# Nanobody substitutions at the surface of an Oscillospiraceae methyltransferase

## The starting design

The starting design was a 124-residue nanobody (VHH) that could not be placed reliably on its target, a methyltransferase from Oscillospiraceae. The target sequence may represent a single domain of the enzyme.

Target: MHEESRDKIFVELFFPAGEKIYEARLPLDLRIHEITLLLSKLMEEIVPGSYKARGPAVLCDRKSGSIFSGVKTPRELGWKNGIQLLLL

Starting nanobody: QVQLVESGGGSVQAGGSLRLSCAASGSISDDTIMAWFRQAPGKGREGVAVIHILILRRDAVKGRFTISQDNAKNTLYLQMNSLKPEDTAMYYCAAARGGTVLSVLRNPDLVDYWGQGTQVTVSS

Predicted complex (target, then binder):
């Protein structure tokens, strides 16, 4: 797979175990399951013990509570800058 | 190799704003962590804001400073609002090829490339 796009989207990430909202830039063309794993590894560094590197993190739309399809990308899902995400 | 050149520093009254720019020459990979550090006279360099996938800022500048990056032009920015006299310092652009956003923010020894610095002076 070539890295065909460097397009990024700004998101607000709510991470309940860290009790904070984080700012992040995420690739528009990376699949949600890959983004979720990446975010869980990053949050584990911020809040040790919150996830294991291969834990069952779940990425949701914070406003609706809906779980994003893991096989879709942010571009395919139509994410816009400032989307509020919930990482469980 | 990477060269970093800062610009946009200057003198401003308290409450004012400045926008710092850092032009990076050479190839900046997606795994490179970019940061702004500052150094007041007689003090060590301290991390101000770091950007990679996560964006972190030191508590003293949260809500006032915004770090951003234009990957198409290899340019890093620091928007500095509501400036205070204690923000007076030499500001440095920094790039790290290893570490994490948290470790780089806390430890200038993890920085691989430094700019020459640009002076920010905030008067009462």
């Amino acid at each position: 797979m070539h890295e065909e796009s460097r397009d990024k989207i700004f998101v607000e990430l709510f991470f309940p175990a860290g009790e904070k909202i984080y700012e992040a830039r995420l690739p528009l063309d990376l699949r949600i399951h890959e983004i979720t794993l990446l975010l869980s590894k990053l949050m584990e560094e911020i809040v040790p013990g919150s996830y294991k590197a291969r834990g069952p993190a779940v990425l949701c739309d914070r406003k609706s509570g809906s779980i994003f399809s893991g096989v879709k990308t942010p571009r395919e899902l139509g994410w816009k800058n400032g989307i509020q995400l919930l990482l469980l | 190799q990477v060269q970093l050149v800062e610009s946009g520093g200057g003198s401003v009254q308290a409450g004012g704003s400045l926008r710092l720019s850092c032009a990076a020459s050479g190839s900046i990979s997606d795994d490179t962590i970019m940061a702004w550090f500052r150094q007041a006279p007689g003090k060590g360099r301290e991390g101000v804001a770091v950007i990679h996938i996560l964006i972190l800022r030191r508590d003293a500048v949260k809500g006032r400073f915004t770090i951003s990056q234009d990957n198409a032009k290899n340019t890093l920015y620091l928007q500095m609002n509501s400036l205070k006299p204690e923000d007076t310092a030499m500001y440095y652009c920094a790039a790290a090829r290893g570490g994490t956003v948290l470790s780089v923010l806390r430890n200038p020894d993890l920085v691989d490339y430094w700019g020459q610095g640009t002076q920010v002076t905030v008067s009462s």

All structures and effects on binding described here came from computation, not experiment. Residues were numbered sequentially along each chain, without an antibody numbering scheme. Each trial made substitutions in the working design, the best nanobody up to that point, and was compared with it.

## The CDR2 and CDR3 loops

Trial 1 introduced p.Leu54Lys/p.Thr100Arg in CDR2 and CDR3, where neither original residue had assignable contacts. The pair was predicted to diminish binding. With the binding position still unresolved, no contact could explain why these two positive side chains fared worse, and the starting design was retained.

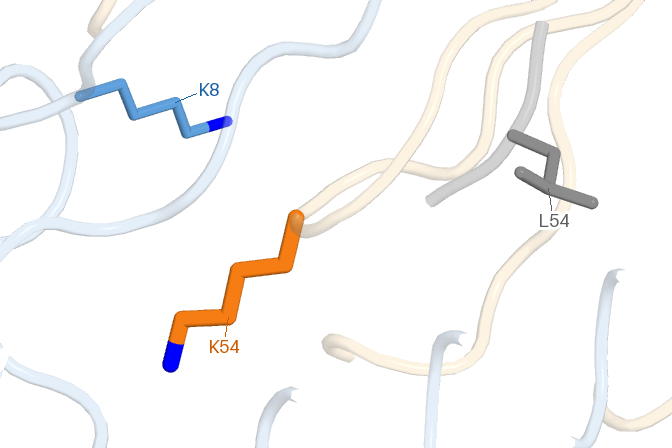
The p.Leu54Lys site and target Lys8, with the old binder laid onto the new pose (old side chain gray, new side chain orange, target residues blue). Each close-up shows one of several predicted models, with close polar atoms joined by dashes; the text goes by what most predictions agree on, which may be fewer bonds.

Trial 2 applied p.His52Gly/p.Leu102Tyr to the same two loops, again without known contacts for the old residues. Predicted affinity rose, and this variant became the working design. It had a defined pose in which Gly52 grazed target Arg25 and Tyr102 packed against the target's helical Glu45 and Ile46. Glycine may have made room beside the target's strand, and the aromatic ring may have covered the helix surface well, but their contributions were not separated.

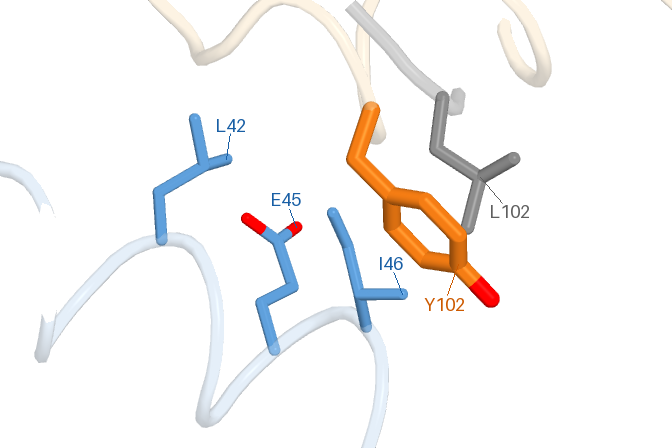
The p.Leu102Tyr substitution with target Leu42, Glu45 and Ile46.

In trial 3, p.Tyr102Trp enlarged the ring that rested on target Glu45 and Ile46. The result was a predicted loss, and the pose became uncertain. Tryptophan is bulkier and lacks the hydroxyl group, so the site probably required a more particular fit than any aromatic ring could supply.

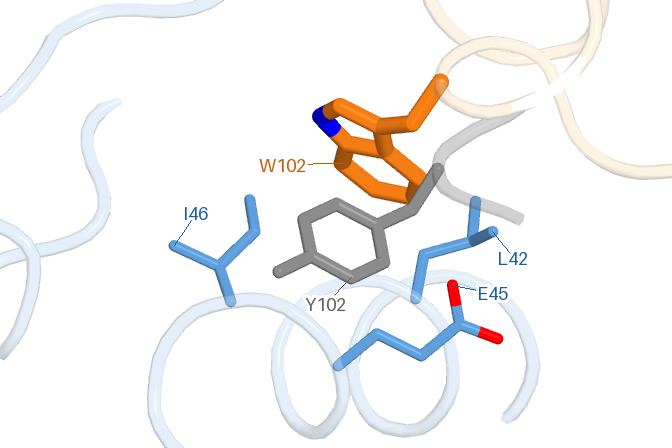
The p.Tyr102Trp substitution with target Leu42, Glu45 and Ile46.

Trial 4 combined p.Leu56Ile/p.Val101Phe. In CDR2, Leu56 had lain against target Tyr22, while Val101 in CDR3 had lain against target Leu42. The variant was expected to be a much weaker binder and had no dependable pose. Both replacements were hydrophobic, which pointed to shape: isoleucine branches closer to the backbone than leucine, and phenylalanine needs far more room than valine.

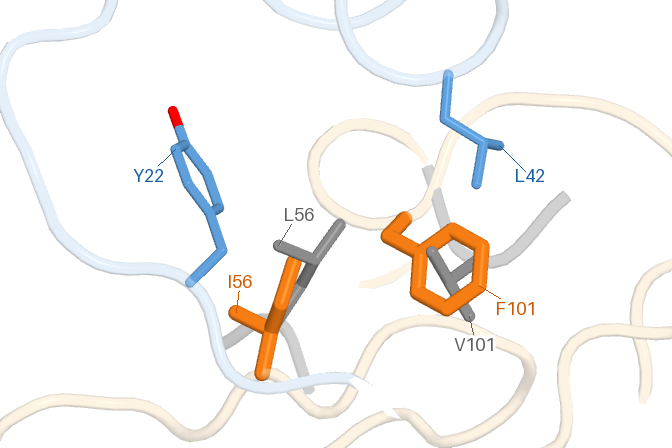
The p.Leu56Ile/p.Val101Phe substitutions with target Tyr22 and Leu42.

Trial 5 made p.Ile53Val/p.Ile55Arg in CDR2. Ile53 had formed a backbone-to-backbone hydrogen bond with target Arg25 and packed on target Leu26 and Leu39. Ile55 had bonded in the same way to target Glu23 and also packed against it. Predicted affinity fell sharply, and the pose was lost. Those bonds suggested that CDR2 paired with a target strand, an arrangement that a long, charged arginine may have disturbed, although the trial did not isolate it.

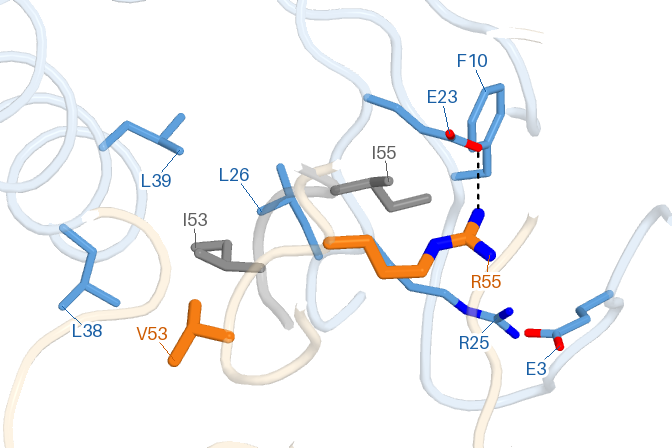
The p.Ile53Val/p.Ile55Arg substitutions with target residues including Glu23, Arg25, Leu26 and Leu39.

Trial 6 tested p.Leu56Ile/p.Tyr102Met, replacing the leucine on target Tyr22 and the tyrosine on target Glu45 and Ile46. These changes were predicted to destabilize the complex, and no clear docking position remained. Flexible methionine may have been a poor substitute for a flat ring, but Ile56, shared with trial 4, could also have been responsible.

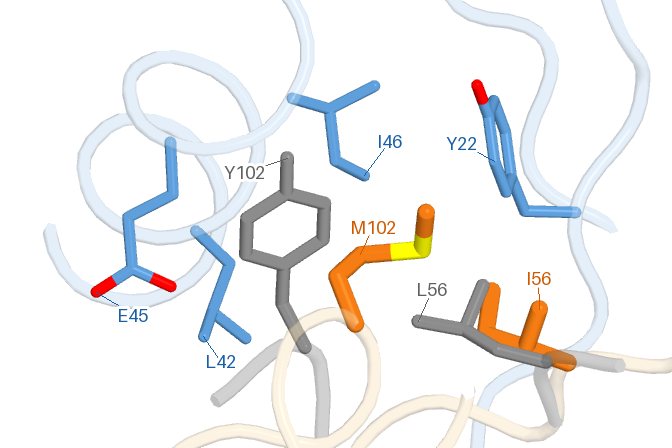
The p.Leu56Ile/p.Tyr102Met substitutions with target Tyr22, Leu42, Glu45 and Ile46.

## CDR1 and the margins of the interface

Trial 7 paired p.Asp30Asn/p.Ser103Gly. In CDR1, Asp30 had packed against target Ser5 and Arg6, hydrogen bonded to the Arg6 backbone, and used its own backbone to bond to target Lys8. In CDR3, Ser103 had only brushed target Glu45. A predicted loss followed, with no settled pose. Altered hydrogen bonding in CDR1 or a looser CDR3 backbone might have contributed, but neither could be singled out.

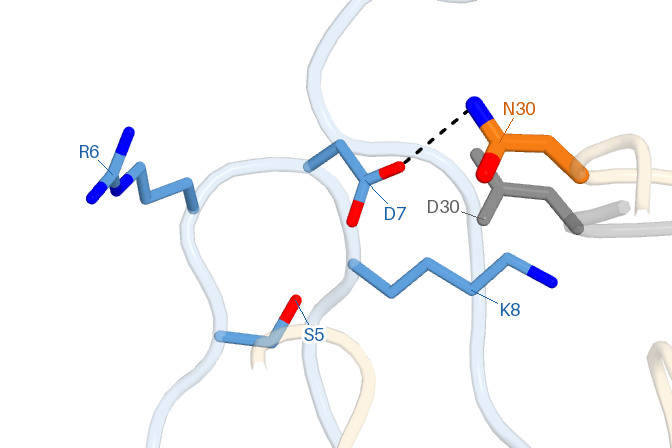
The p.Asp30Asn substitution with target Ser5, Arg6, Asp7 and Lys8.

Trial 8 used p.Ser103Tyr to place a large ring where serine had skimmed target Glu45. Predicted binding was essentially unchanged, and serine was kept. Tyr103 packed on Glu45, and binder Ile53 and Thr100 gained packing on target Leu42. However, Ile53 lost its packing on target Leu26 and Leu39, as did binder Leu54 on target Tyr22. The new contacts apparently offset the lost ones.

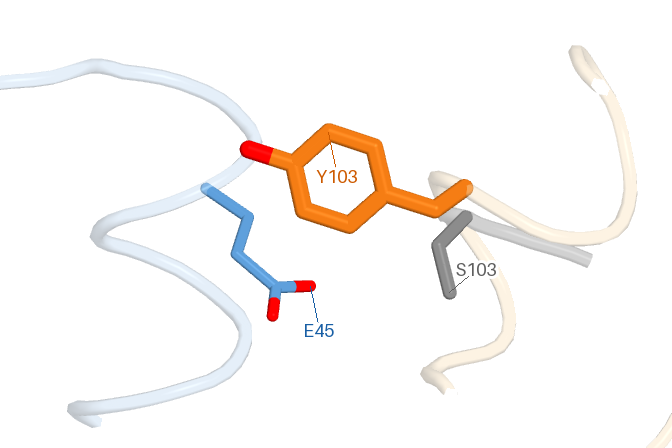
The p.Ser103Tyr substitution with target Glu45.

Trial 9 introduced p.Asp30Ser/p.Ile53Val, shortening both the aspartate near target Ser5, Arg6 and Lys8 and the isoleucine that met target Arg25, Leu26 and Leu39. The pair was predicted to boost binding and was carried into the working design. Ser30 made only light contact with target Asp7, Lys8 and Arg25. Val53 kept the backbone bond to Arg25 and now packed on target Leu38. The smaller residues may have let the loops settle better, though neither earned credit alone. Valine's acceptance here also made Arg55 the likelier problem in trial 5.

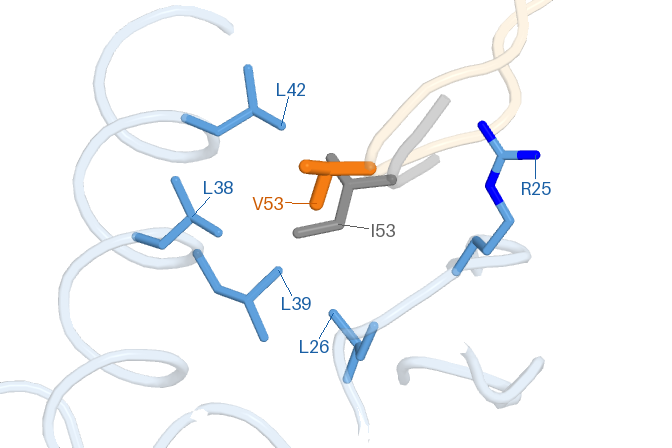
The p.Ile53Val substitution with target Arg25, Leu26, Leu38, Leu39 and Leu42.

In trial 10, p.Ser30Gln lengthened the residue lying loosely against target Asp7, Lys8 and Arg25. The variant was expected to be a weaker binder. Gln30 retained only a glancing contact with Asp7, suggesting that a longer polar side chain found no useful partner here.

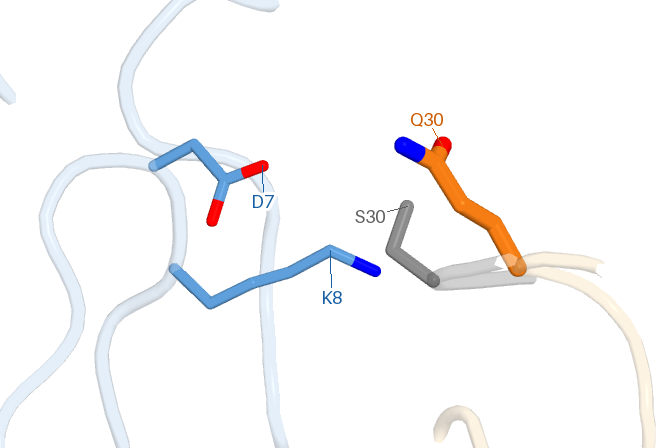
The p.Ser30Gln substitution with target Asp7 and Lys8.

## The CDR2 strand and its neighbors

Trial 11 made p.Leu54Val/p.Ile55Asn. Leu54 had packed against target Tyr22 and Ala24 on the strand and Leu42 and Met43 on the helix. Ile55 had packed on target Phe10 and Glu23 while holding its backbone bond to Glu23. The predicted loss was large, and the variant could not be reliably positioned. Valine may have been too short to span strand and helix, and polar asparagine may have suited Phe10 poorly.

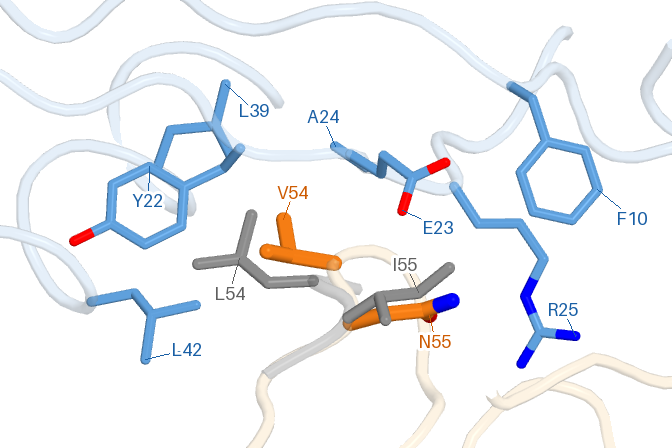
The p.Leu54Val/p.Ile55Asn variant laid onto the earlier design's pose, with target residues including Phe10, Tyr22, Glu23, Ala24 and Leu42.

Trial 12 combined p.Ile51Val/p.Ser103Glu, at a CDR2 residue resting on target Phe10 and the CDR3 serine grazing target Glu45. Together they were predicted to destabilize the complex severely, leaving the pose undefined. Reduced hydrophobic packing and repulsion between the new glutamate and Glu45 were both plausible causes.

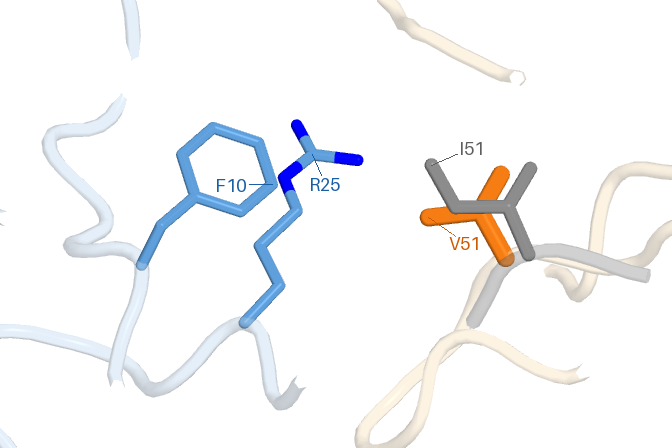
The p.Ile51Val substitution with target Phe10 and Arg25.

Trial 13 tested p.Leu54Tyr/p.Tyr102Ala. The leucine had contacted target Tyr22, Ala24, Leu42 and Met43, and the tyrosine had covered target Glu45 and Ile46. Predicted affinity dropped steeply, and no trustworthy pose emerged. A ring at position 54 may have crowded the space between strand and helix, while alanine at 102 presumably left the helix surface exposed.

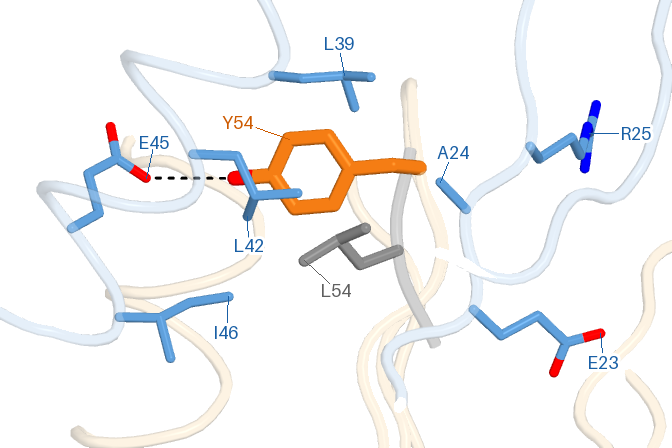
The p.Leu54Tyr substitution with target residues including Ala24, Leu39 and Leu42.

## Loop positions near target Lys8, Arg25 and the helix

Trial 14 brought p.Ser30Ala/p.Thr32Met into CDR1. Ser30 had lightly touched target Asp7, Lys8 and Arg25, and Thr32 had just reached Arg25. The pair was predicted to diminish binding. Ala30 only grazed Lys8, and Met32 made no consistent contact with the target, so exchanging small polar groups for nonpolar ones appeared to bring no compensating packing.

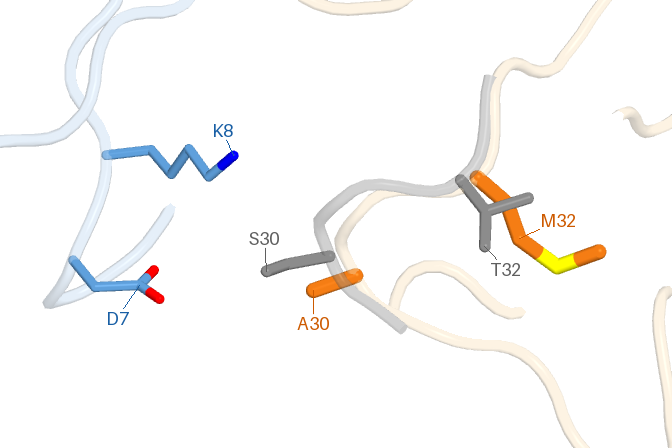
The p.Ser30Ala/p.Thr32Met substitutions with target Asp7 and Lys8.

Trial 15 applied p.Gly52His/p.Tyr102Phe, restoring histidine where glycine had skimmed target Arg25 and removing the hydroxyl from the ring on target Glu45 and Ile46. The variant was expected to be a far weaker binder, and its pose was unresolved. Histidine may have obstructed strand pairing, or the hydroxyl may have mattered, although no hydrogen bond had been assigned to it.

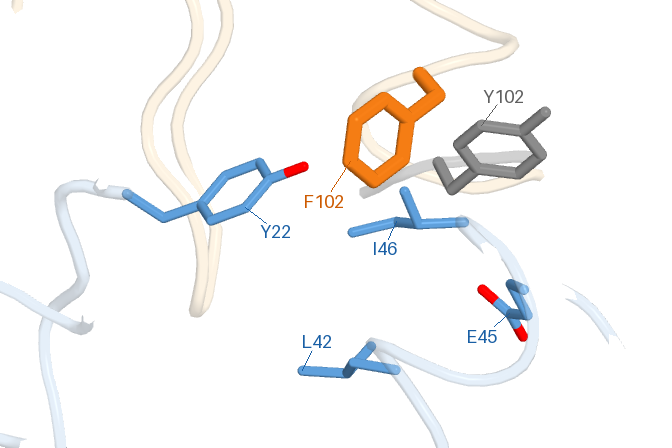
The p.Tyr102Phe substitution with target Tyr22, Leu42, Glu45 and Ile46.

Trial 16 examined p.Ser30Ala alone, at the serine bordering target Asp7, Lys8 and Arg25. It gave a predicted loss, with Ala30 again making only faint contact with Lys8. Alanine was therefore unfavorable even without Met32. Together with the glutamine result, this suggested a preference for a short polar side chain in these charged surroundings.

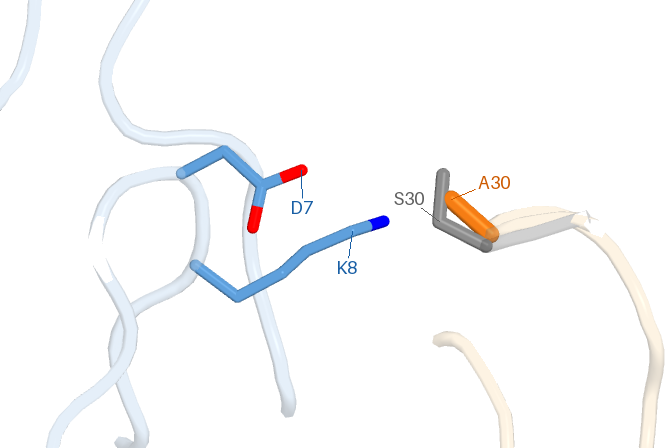
The p.Ser30Ala substitution with target Asp7 and Lys8.

In trial 17, p.Val101Pro replaced the CDR3 valine that packed against target Leu42. It produced a large predicted gain and was adopted. Pro101 itself only brushed Leu42, but neighboring Thr100 gained packing on it. Binder Leu54 lost its packing on target Tyr22 and Ala24, and binder Arg57 lost a salt bridge to target Glu23. These contacts did not explain the size of the gain. Proline restricts backbone rotation and may have held CDR3 in a shape suited to the helix.

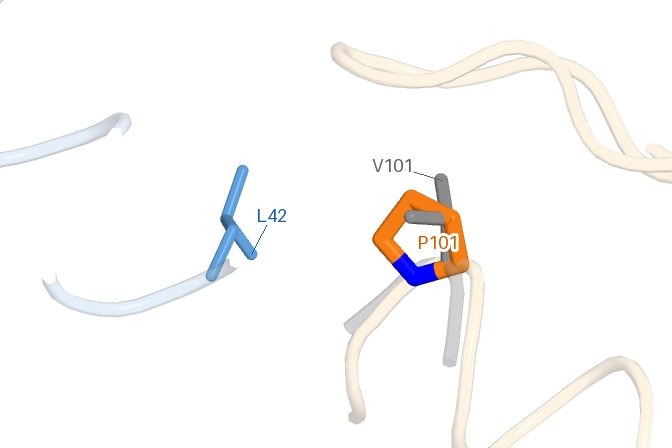
The p.Val101Pro substitution with target Leu42.

## The assembled interface

The trial 17 variant was the best overall. It carried p.Asp30Ser/p.His52Gly/p.Ile53Val/p.Val101Pro/p.Leu102Tyr, had a well-defined modelled interface, and was expected to be a much stronger binder than the starting design.

Final nanobody: QVQLVESGGGSVQAGGSLRLSCAASGSISSDTIMAWFRQAPGKGREGVAVIGVLILRRDAVKGRFTISQDNAKNTLYLQMNSLKPEDTAMYYCAAARGGTPYSVLRNPDLVDYWGQGTQVTVSS

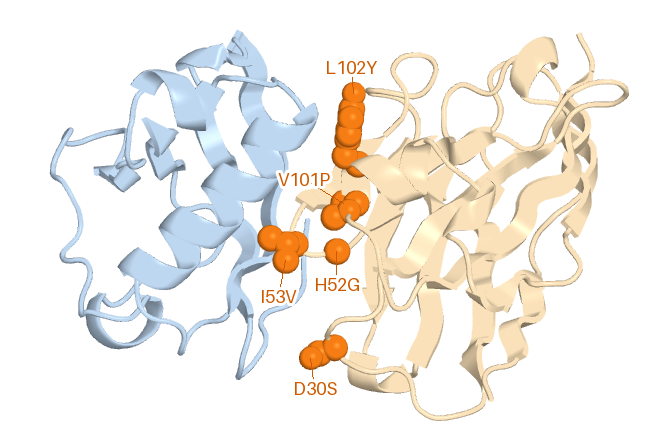
The whole final complex, with the target pale blue, the binder pale orange, and side chains that differ from the start as orange spheres.

The predictions favored a hydrophobic CDR2 paired with the target's strand. Binder Val53 and Ile55 made backbone hydrogen bonds to target Arg25 and Glu23, respectively. Aliphatic side chains supplied the packing: binder Ile51 on target Arg25, Val53 on Leu38 and Leu42, Leu54 on Leu42 and Met43, Ile55 on Phe10 and Glu23, and Leu56 on Tyr22. In the binder framework, Gln69 hydrogen bonded to target Arg25, while Asp70 lay near the like-charged target Glu3, a possible liability that was not tested.

Against the target's helix, the predictions favored a constrained CDR3. Binder Thr100 packed on target Leu42 and Glu45 and hydrogen bonded to Glu45, proline occupied position 101, and Tyr102 covered target Glu45 and Ile46. Elsewhere in the binder, the preferred designs had glycine at 52 and serine at 30, although neither was among the main final contacts.

The clearest substitutions to avoid, each disfavored on its own, were tryptophan at binder position 102 and glutamine or alanine at 30. Evidence from paired substitutions also argued, less directly, against charged or polar residues at 55, replacing Leu54 or Leu56, shortening Ile51, restoring His52, a bulky ring at 101, other replacements for Tyr102, and an acidic residue at 103 beside target Glu45.